Refining a minibinder against a DUF7718 domain-containing protein

The starting design was an 83-residue helical minibinder set against a DUF7718 domain-containing protein from Halorubraceae.

Target sequence: MSGESKETVDDIPLDWYEGDRYFLNIAKEPNNPNSWCVSVVRVASEESESNTNVVRMDTDHGTPHMDELWLLPKNRDKPEFPGMTVDEAEARLLRNWRKYAYLYASEREEKDVEEPE

Starting binder sequence: MEEELKLFYEWVKENGIKISANLLVASWQFEFAIDPMAYQPKEKWKKVLEKAKKKAAKYAKSKKVKKAANKLYELILKAIKKQ

The predicted pose of the binder on its target:
Amino acid sequence: MSGESKETVDDIPLDWYEGDRYFLNIAKEPNNPNSWCVSVVRVASEESESNTNVVRMDTDHGTPHMDELWLLPKNRDKPEFPGMTVDEAEARLLRNWRKYAYLYASEREEKDVEEPE
Amino acid sequence: MEEELKLFYEWVKENGIKISANLLVASWQFEFAIDPMAYQPKEKWKKVLEKAKKKAAKYAKSKKVKKAANKLYELILKAIKKQ
Repeated sequence: MSGESKETVDDIPLDWYEGDRYFLNIAKEPNNPNSWCVSVVRVASEESESNTNVVRMDTDHGTPHMDELWLLPKNRDKPEFPGMTVDEAEARLLRNWRKYAYLYASEREEKDVEEPE
Repeated sequence: MEEELKLFYEWVKENGIKISANLLVASWQFEFAIDPMAYQPKEKWKKVLEKAKKKAAKYAKSKKVKKAANKLYELILKAIKKQ
């Protein structure tokens, strides 16, 4: 195991959207305040299945950025947020999580879902 | 930026443009771009906006949604130039 990996420090419940339950995962590297990851997570329908990340903001490679998980990897712009704090990332994902959930379901999974308001 | 979004949706309503899923998602591309602008130097703001315009074009397939996307682009560009 290389240096410290990120560890979950909080799971914040969100709400139901189109029959699925969502939460926000906040992970931090111990003793490194500049190393964090905040994800919007859709809970798997079956206990044996893995949960699905629909969007992630993290500090991998040094600068905070967003992984647009509703897009194929080659199409992601990974916009950067130099100087963003984990609290700011949390607030941003709390504000927009339904939009990301919609995009993931409709674009990545091609489901017929209703846009949120 | 809240002001620009408010003006945009008022304009959409005044012009009788239906708020479809494509219009919403196109407008979200601009909303998503505004957040990283606050973390970028001013000389990069136009580049970020142009990326948002390109992403929005994927959803702006009808004439009315294209018109709306162009209107939102111009409102944000005008606000940037006033800085």

All structures and binding effects here are computed estimates that only experiments could confirm.

The binder's second helix supplied most of the interface. At one end, A21 and L24 rested on the target's E115. In the middle, V25, W28 and F32 covered a patch formed by the target's K99, Y100, Y102 and L103, while E31 and D35 formed salt bridges with the target's K99 and R92. Further along, P36, Y39 and Q40 met the target loop around F81. From the third helix, K55 reached the target's E68 and D77, and K58 and Y59 its E107.

Each mutant was built on, and compared with, the best design so far, called the template. Edits always refer to binder residues.

1. L24N/V25L/Y59H came out far behind in the prediction, with no reliable binding pose. In the template, L24 touched the target's E115, V25 lay against its Y102 and L103, and Y59 hydrogen-bonded to its E107. With all of these changed together, the loss could not be traced to one edit.

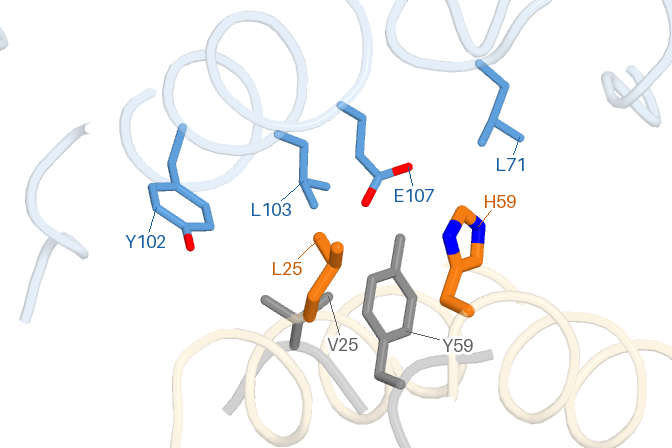
V25L and Y59H near the target's Y102, L103 and E107, with old side chains gray, new ones orange and target residues blue. Here and below, any dashes link polar atoms that lie close in one sampled model; the text goes by what most predictions agree on, which may be fewer bonds.

2. K55M was predicted to bind much worse, and the model could not place it confidently. Methionine has roughly lysine's reach but no charge, so it cannot form salt bridges with the target's E68 and D77. This acidic spot probably needs a positive partner.

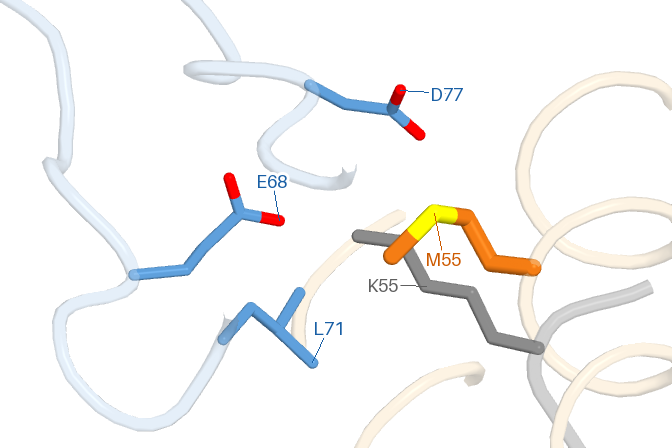
K55M beside the target's E68, L71 and D77.

3. L24Y/D35F/K55F was far less likely to bind, by the model, and found no convincing pose. Aromatic rings replaced the leucine beside the target's E115 and the charged residues paired with its R92, E68 and D77. Losing the lysine's charge may have been enough, as K55M suggested, although the other edits could have contributed.

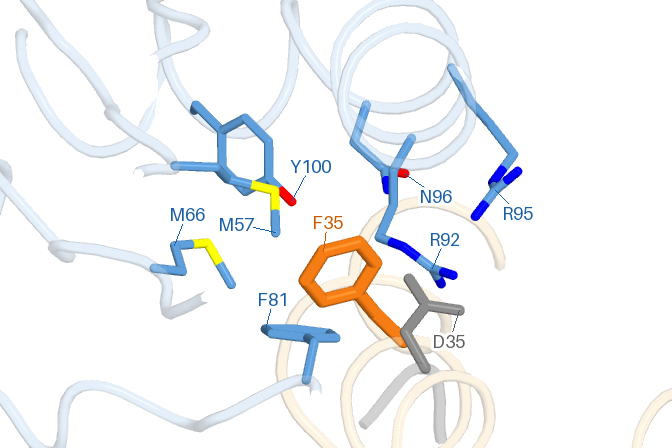
D35F, laid onto the template's pose, near the target's F81, R92, R95 and N96.

4. F32L was predicted to diminish binding. Phenylalanine had packed against the target's K99, Y100 and L103, whereas leucine kept only Y100 and picked up W70. Being hydrophobic was apparently not sufficient, and the broad ring seems to span this patch better.

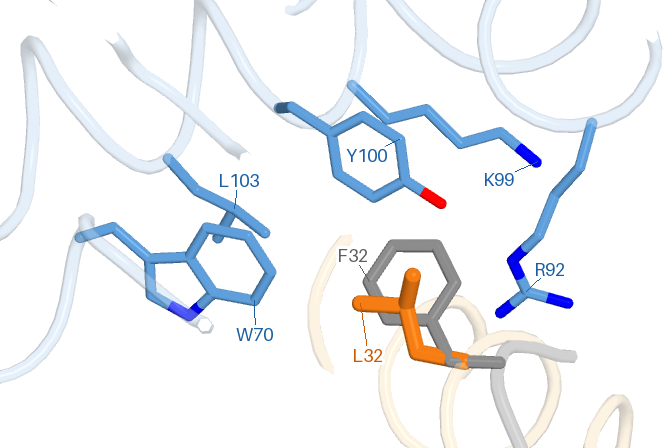
F32L among the target's W70, K99, Y100 and L103.

5. With W28T, predicted binding fell steeply and no dependable pose remained. The large tryptophan ring had stretched across the target's K99, Y102, L103 and P116. A short threonine would leave much of that surface uncovered at the centre of the interface.

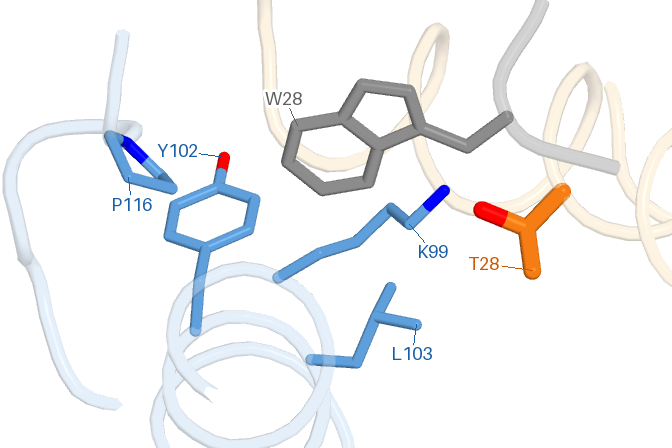
W28T facing the target's K99, Y102, L103 and P116.

6. W28R came out behind in the prediction. The long arginine still lay against the target's K99 and L103 and added a salt bridge to E115, but it lost Y102 and P116. Neighbouring binder residues gained some packing, while K58 and Y59 lost their polar links to the target's E107. Length and charge seem to replace a flat ring only in part.

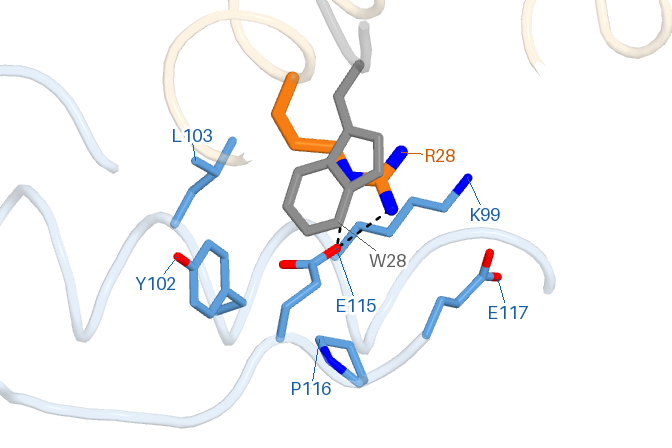
W28R with the target's K99, Y102, L103, E115 and P116.

7. Q40N was predicted to bind better and became the template. Shorter by one carbon, the amide in this binder loop kept its hydrogen bond to the backbone of the target's E80 and also packed against P82, which may reflect a snugger fit. Elsewhere, F32 reached the target's W70, D35 its F81 and K51 its D77, although K55 let go of E68.

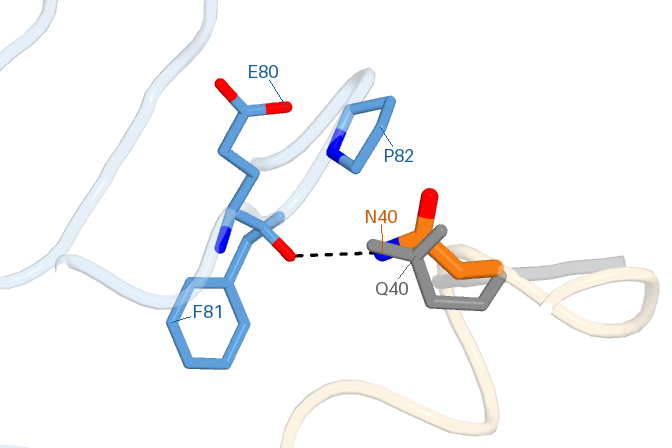
Q40N next to the target's E80, F81 and P82.

8. E3K/W45Q/K46L came out ahead in the prediction, and all three edits were carried forward. These positions, in the first and third helices, had no lasting contact with the target before or after. Binder K55 regained the target's E68 and P36 picked up its P79, while A21 lost its contact with E115 and K51 its salt bridge with D77. The contacts do not clearly explain the gain, and no single edit can be credited.

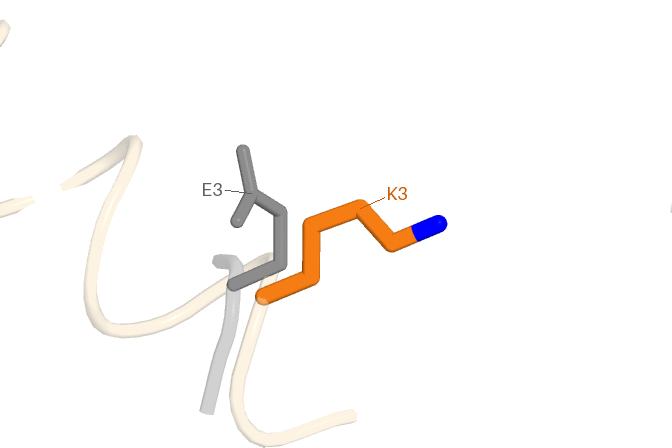
E3K, with no target residue near enough to be drawn.

9. The model rated N40F/K55E/Y59W far less likely to bind and gave it no trustworthy pose. The edits removed the amide that bonded to the target's E80, enlarged the ring beside its E107, and put a negative charge opposite its E68 and D77. Repulsion at position 55 is a plausible cause, though it was not tested alone.

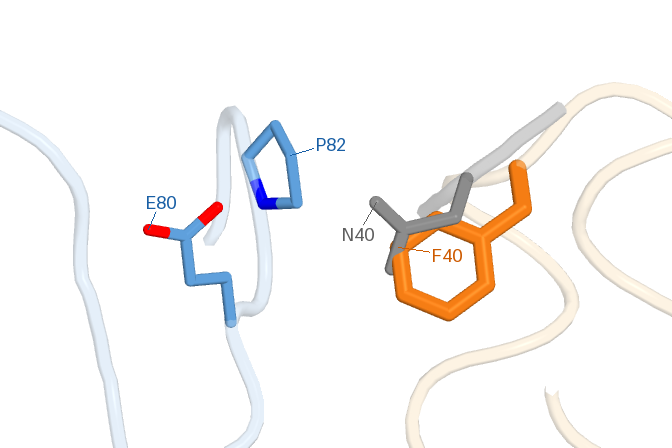
N40F beside the target's E80 and P82.

10. P36A was predicted to boost binding and was adopted into the template. Proline had touched the target's P79 and F81, and alanine kept only F81. At the other end of the helix, A21 now met the target's E115 and P116, and L24 moved from E115 to P116. Proline lacks the backbone NH that helices use for hydrogen bonding, so replacing it may have let the second helix settle better.

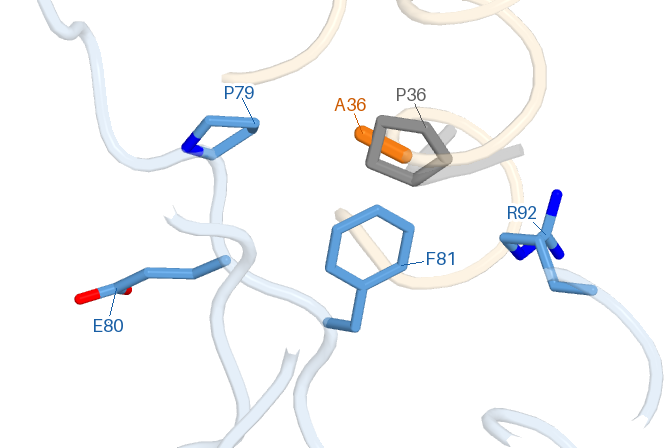
P36A near the target's P79, E80 and F81.

11. Y39G was predicted to bind far worse. Tyrosine had nestled among the target's F81, P82, M84 and E88 and hydrogen-bonded to E88, whereas glycine only grazed P82. New polar links from binder D35 and K51 did not compensate. The edit probably emptied an important site, and glycine also tends to loosen helices.

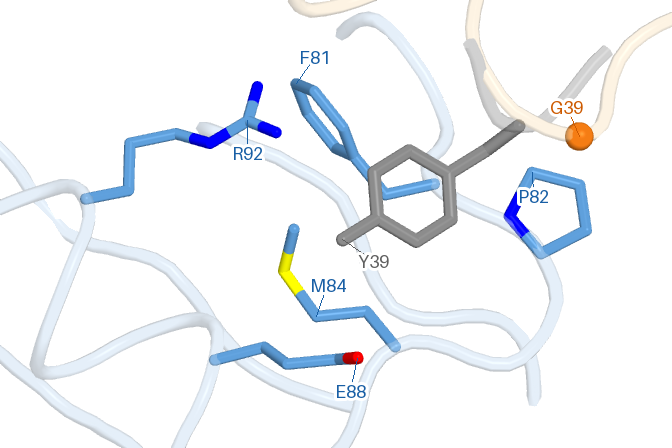
Y39G amid the target's F81, P82, M84 and E88.

12. A21Q came out about level in the prediction, so alanine stayed. Glutamine hydrogen-bonded to the target's Y102 and kept touching E115 but gave up P116, while binder L24 shifted from the target's P116 and E117 to E115. The gains and losses may simply have cancelled.

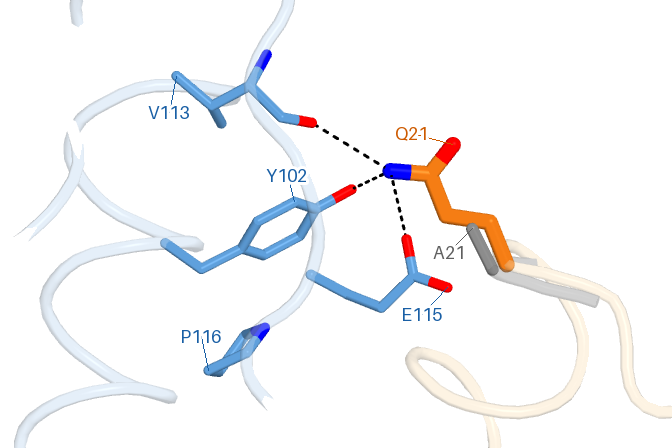
A21Q near the target's Y102, E115 and P116.

13. V25W fell far behind in the prediction. Valine had touched the target's Y102, and tryptophan extended this to L103 and S106. However, binder A21 lost the target's E115 and P116, and L24 also lost P116. The bulky ring probably pushed the target's tail away, so more contact at one position came at a cost to its neighbours.

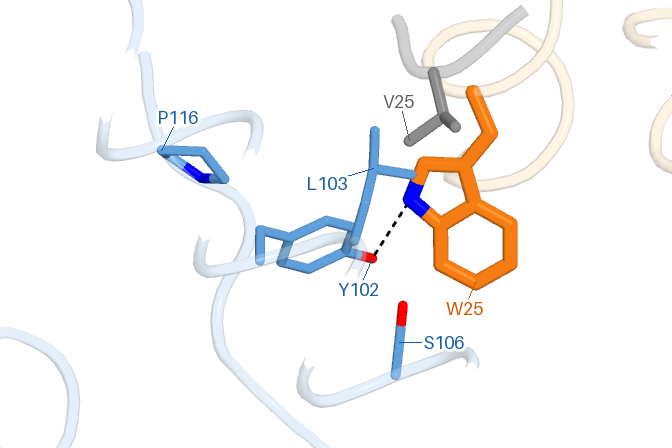
V25W with the target's Y102, L103, S106 and P116.

14. A21S left predicted binding essentially unchanged and was not kept. Serine exchanged alanine's packing on the target's E115 and P116 for a hydrogen bond to E115, and binder L24 again moved toward that glutamate. As with glutamine, a hydrogen bond at this edge brought no net benefit, perhaps because water competes for it.

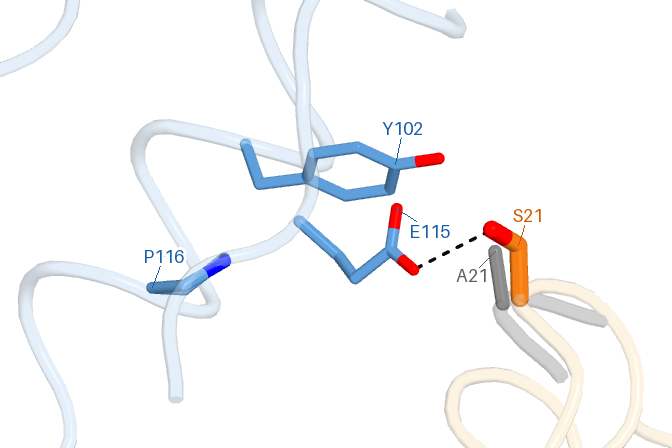
A21S beside the target's Y102, E115 and P116.

15. A36E was about as likely to bind as the template, by the model, and alanine was retained. Glutamate kept the target's F81, reached P79 and hydrogen-bonded to the backbone of E80, but binder A21 and L24 lost contacts with the target's tail. Both alanine and glutamate suit a helix, which fits the idea that removing proline was what mattered.

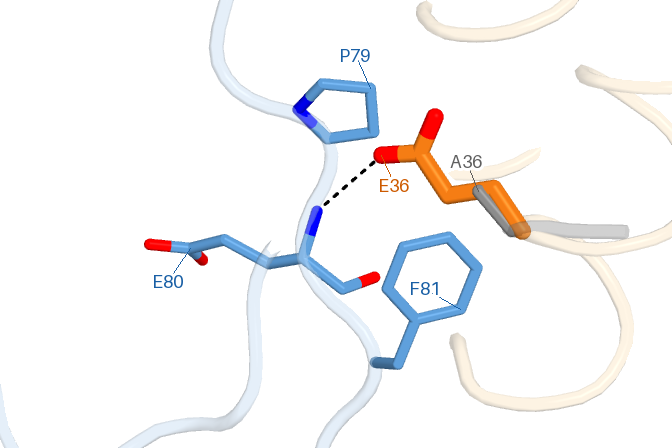
A36E against the target's P79, E80 and F81.

16. For V25R/Y39G/Q45K, the prediction was much worse binding, without a credible pose. The mutant put a long, charged side chain beside the target's Y102, removed the tyrosine from the site around its F81, and changed a position outside the interface. Y39G had been very costly alone, and the share of the other edits was unknown.

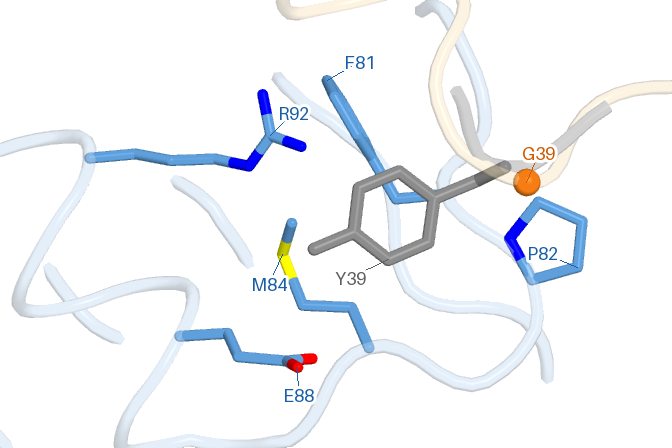
Y39G with the target's F81, P82, M84, E88 and R92.

17. Y39H was predicted to bind worse. Histidine preserved packing on the target's F81, P82 and M84 and hydrogen-bonded to R92 and the P82 backbone, but it lost E88. Binder A21 and L24 also lost contacts with the target's tail. The smaller ring seems unable to match tyrosine, whose hydroxyl reaches the glutamate.

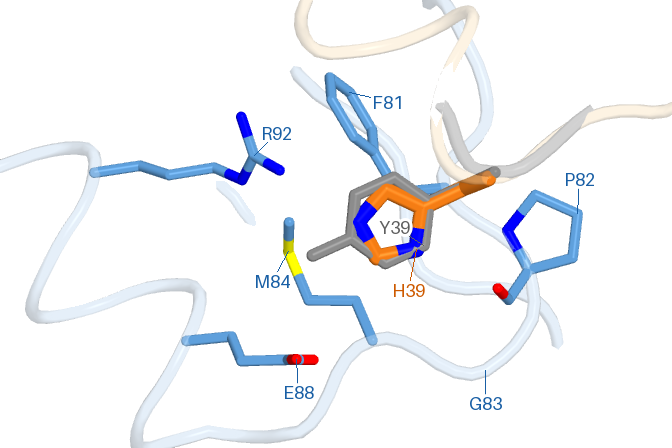
Y39H among the target's F81, P82, M84, E88 and R92.

18. Y39Q was less likely to bind, by the model. Of tyrosine's partners on the target, glutamine kept only F81, and the same tail contacts were lost as with histidine. A flexible amide appears to be a poor substitute for a rigid ring in this site.

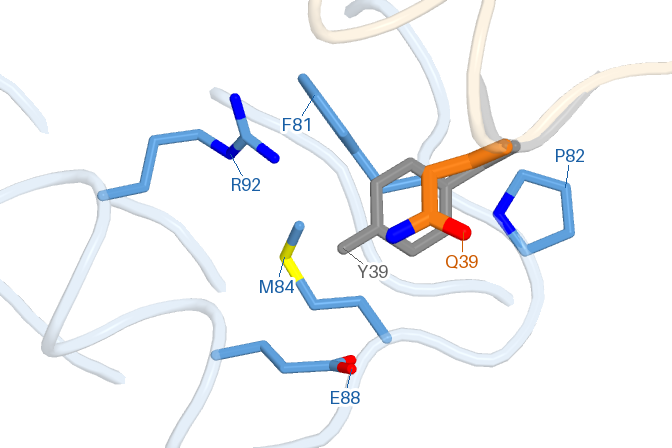
Y39Q near the target's F81, P82, M84 and E88.

19. F32M/N40M/K58M was predicted to diminish binding sharply, and its placement on the target was uncertain. Methionines replaced the ring on the target's W70, K99, Y100 and L103, the amide bonded to its E80, and the lysine paired with its E107. Any of these losses could have contributed.

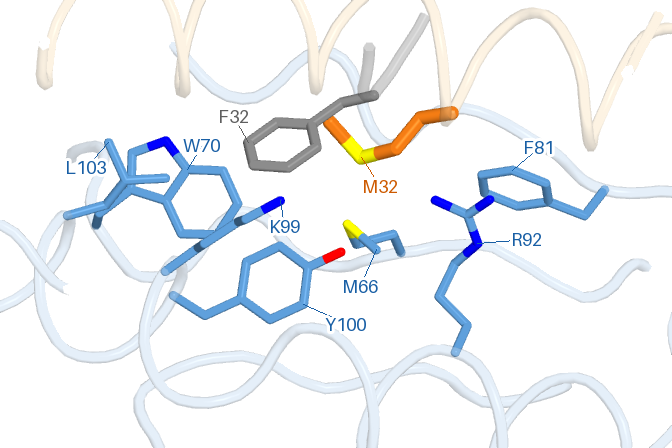
F32M surrounded by the target's W70, K99, Y100 and L103.

The best design was the template from mutant 10, carrying E3K/P36A/Q40N/W45Q/K46L. It was predicted to bind far better than the starting design, with a confidently modelled interface.

Final binder sequence: MEKELKLFYEWVKENGIKISANLLVASWQFEFAIDAMAYNPKEKQLKVLEKAKKKAAKYAKSKKVKKAANKLYELILKAIKKQ

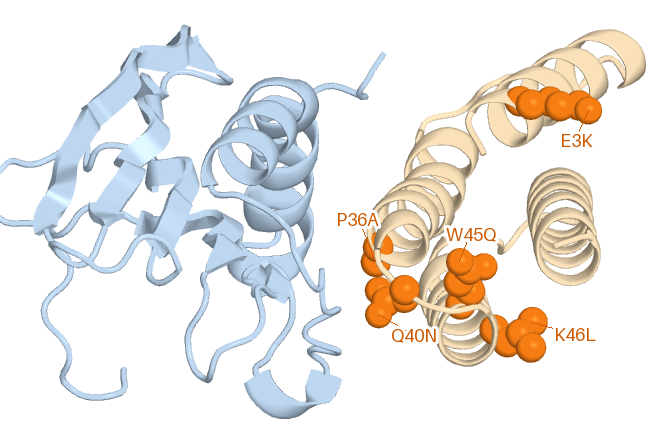
The final complex, with the target pale blue, the binder pale orange and the side chains that differ from the start as orange spheres.

Against this target, the predictions favor a helix bearing three aromatic anchors: tryptophan at binder position 28 over the target's K99, Y102, L103 and P116, phenylalanine at 32 against its W70, K99, Y100 and L103, and tyrosine at 39 among its F81, P82 and M84, with a hydrogen bond to E88. They also favor a positive charge at 55, facing the target's E68 and D77. Binder E31, D35, K58 and Y59 supplied further polar links to the target's K99, R92 and E107, though none was edited alone.

Around the anchors, the model prefers a compact residue at 25, a helix-friendly one such as alanine or glutamate at 36, and a short amide at 40. Position 21 accepted alanine, serine or glutamine about equally. The changes to avoid, by these predictions, are shrinking or replacing the aromatic anchors, removing the charge at 55, crowding position 25 with a large ring, and keeping proline at 36.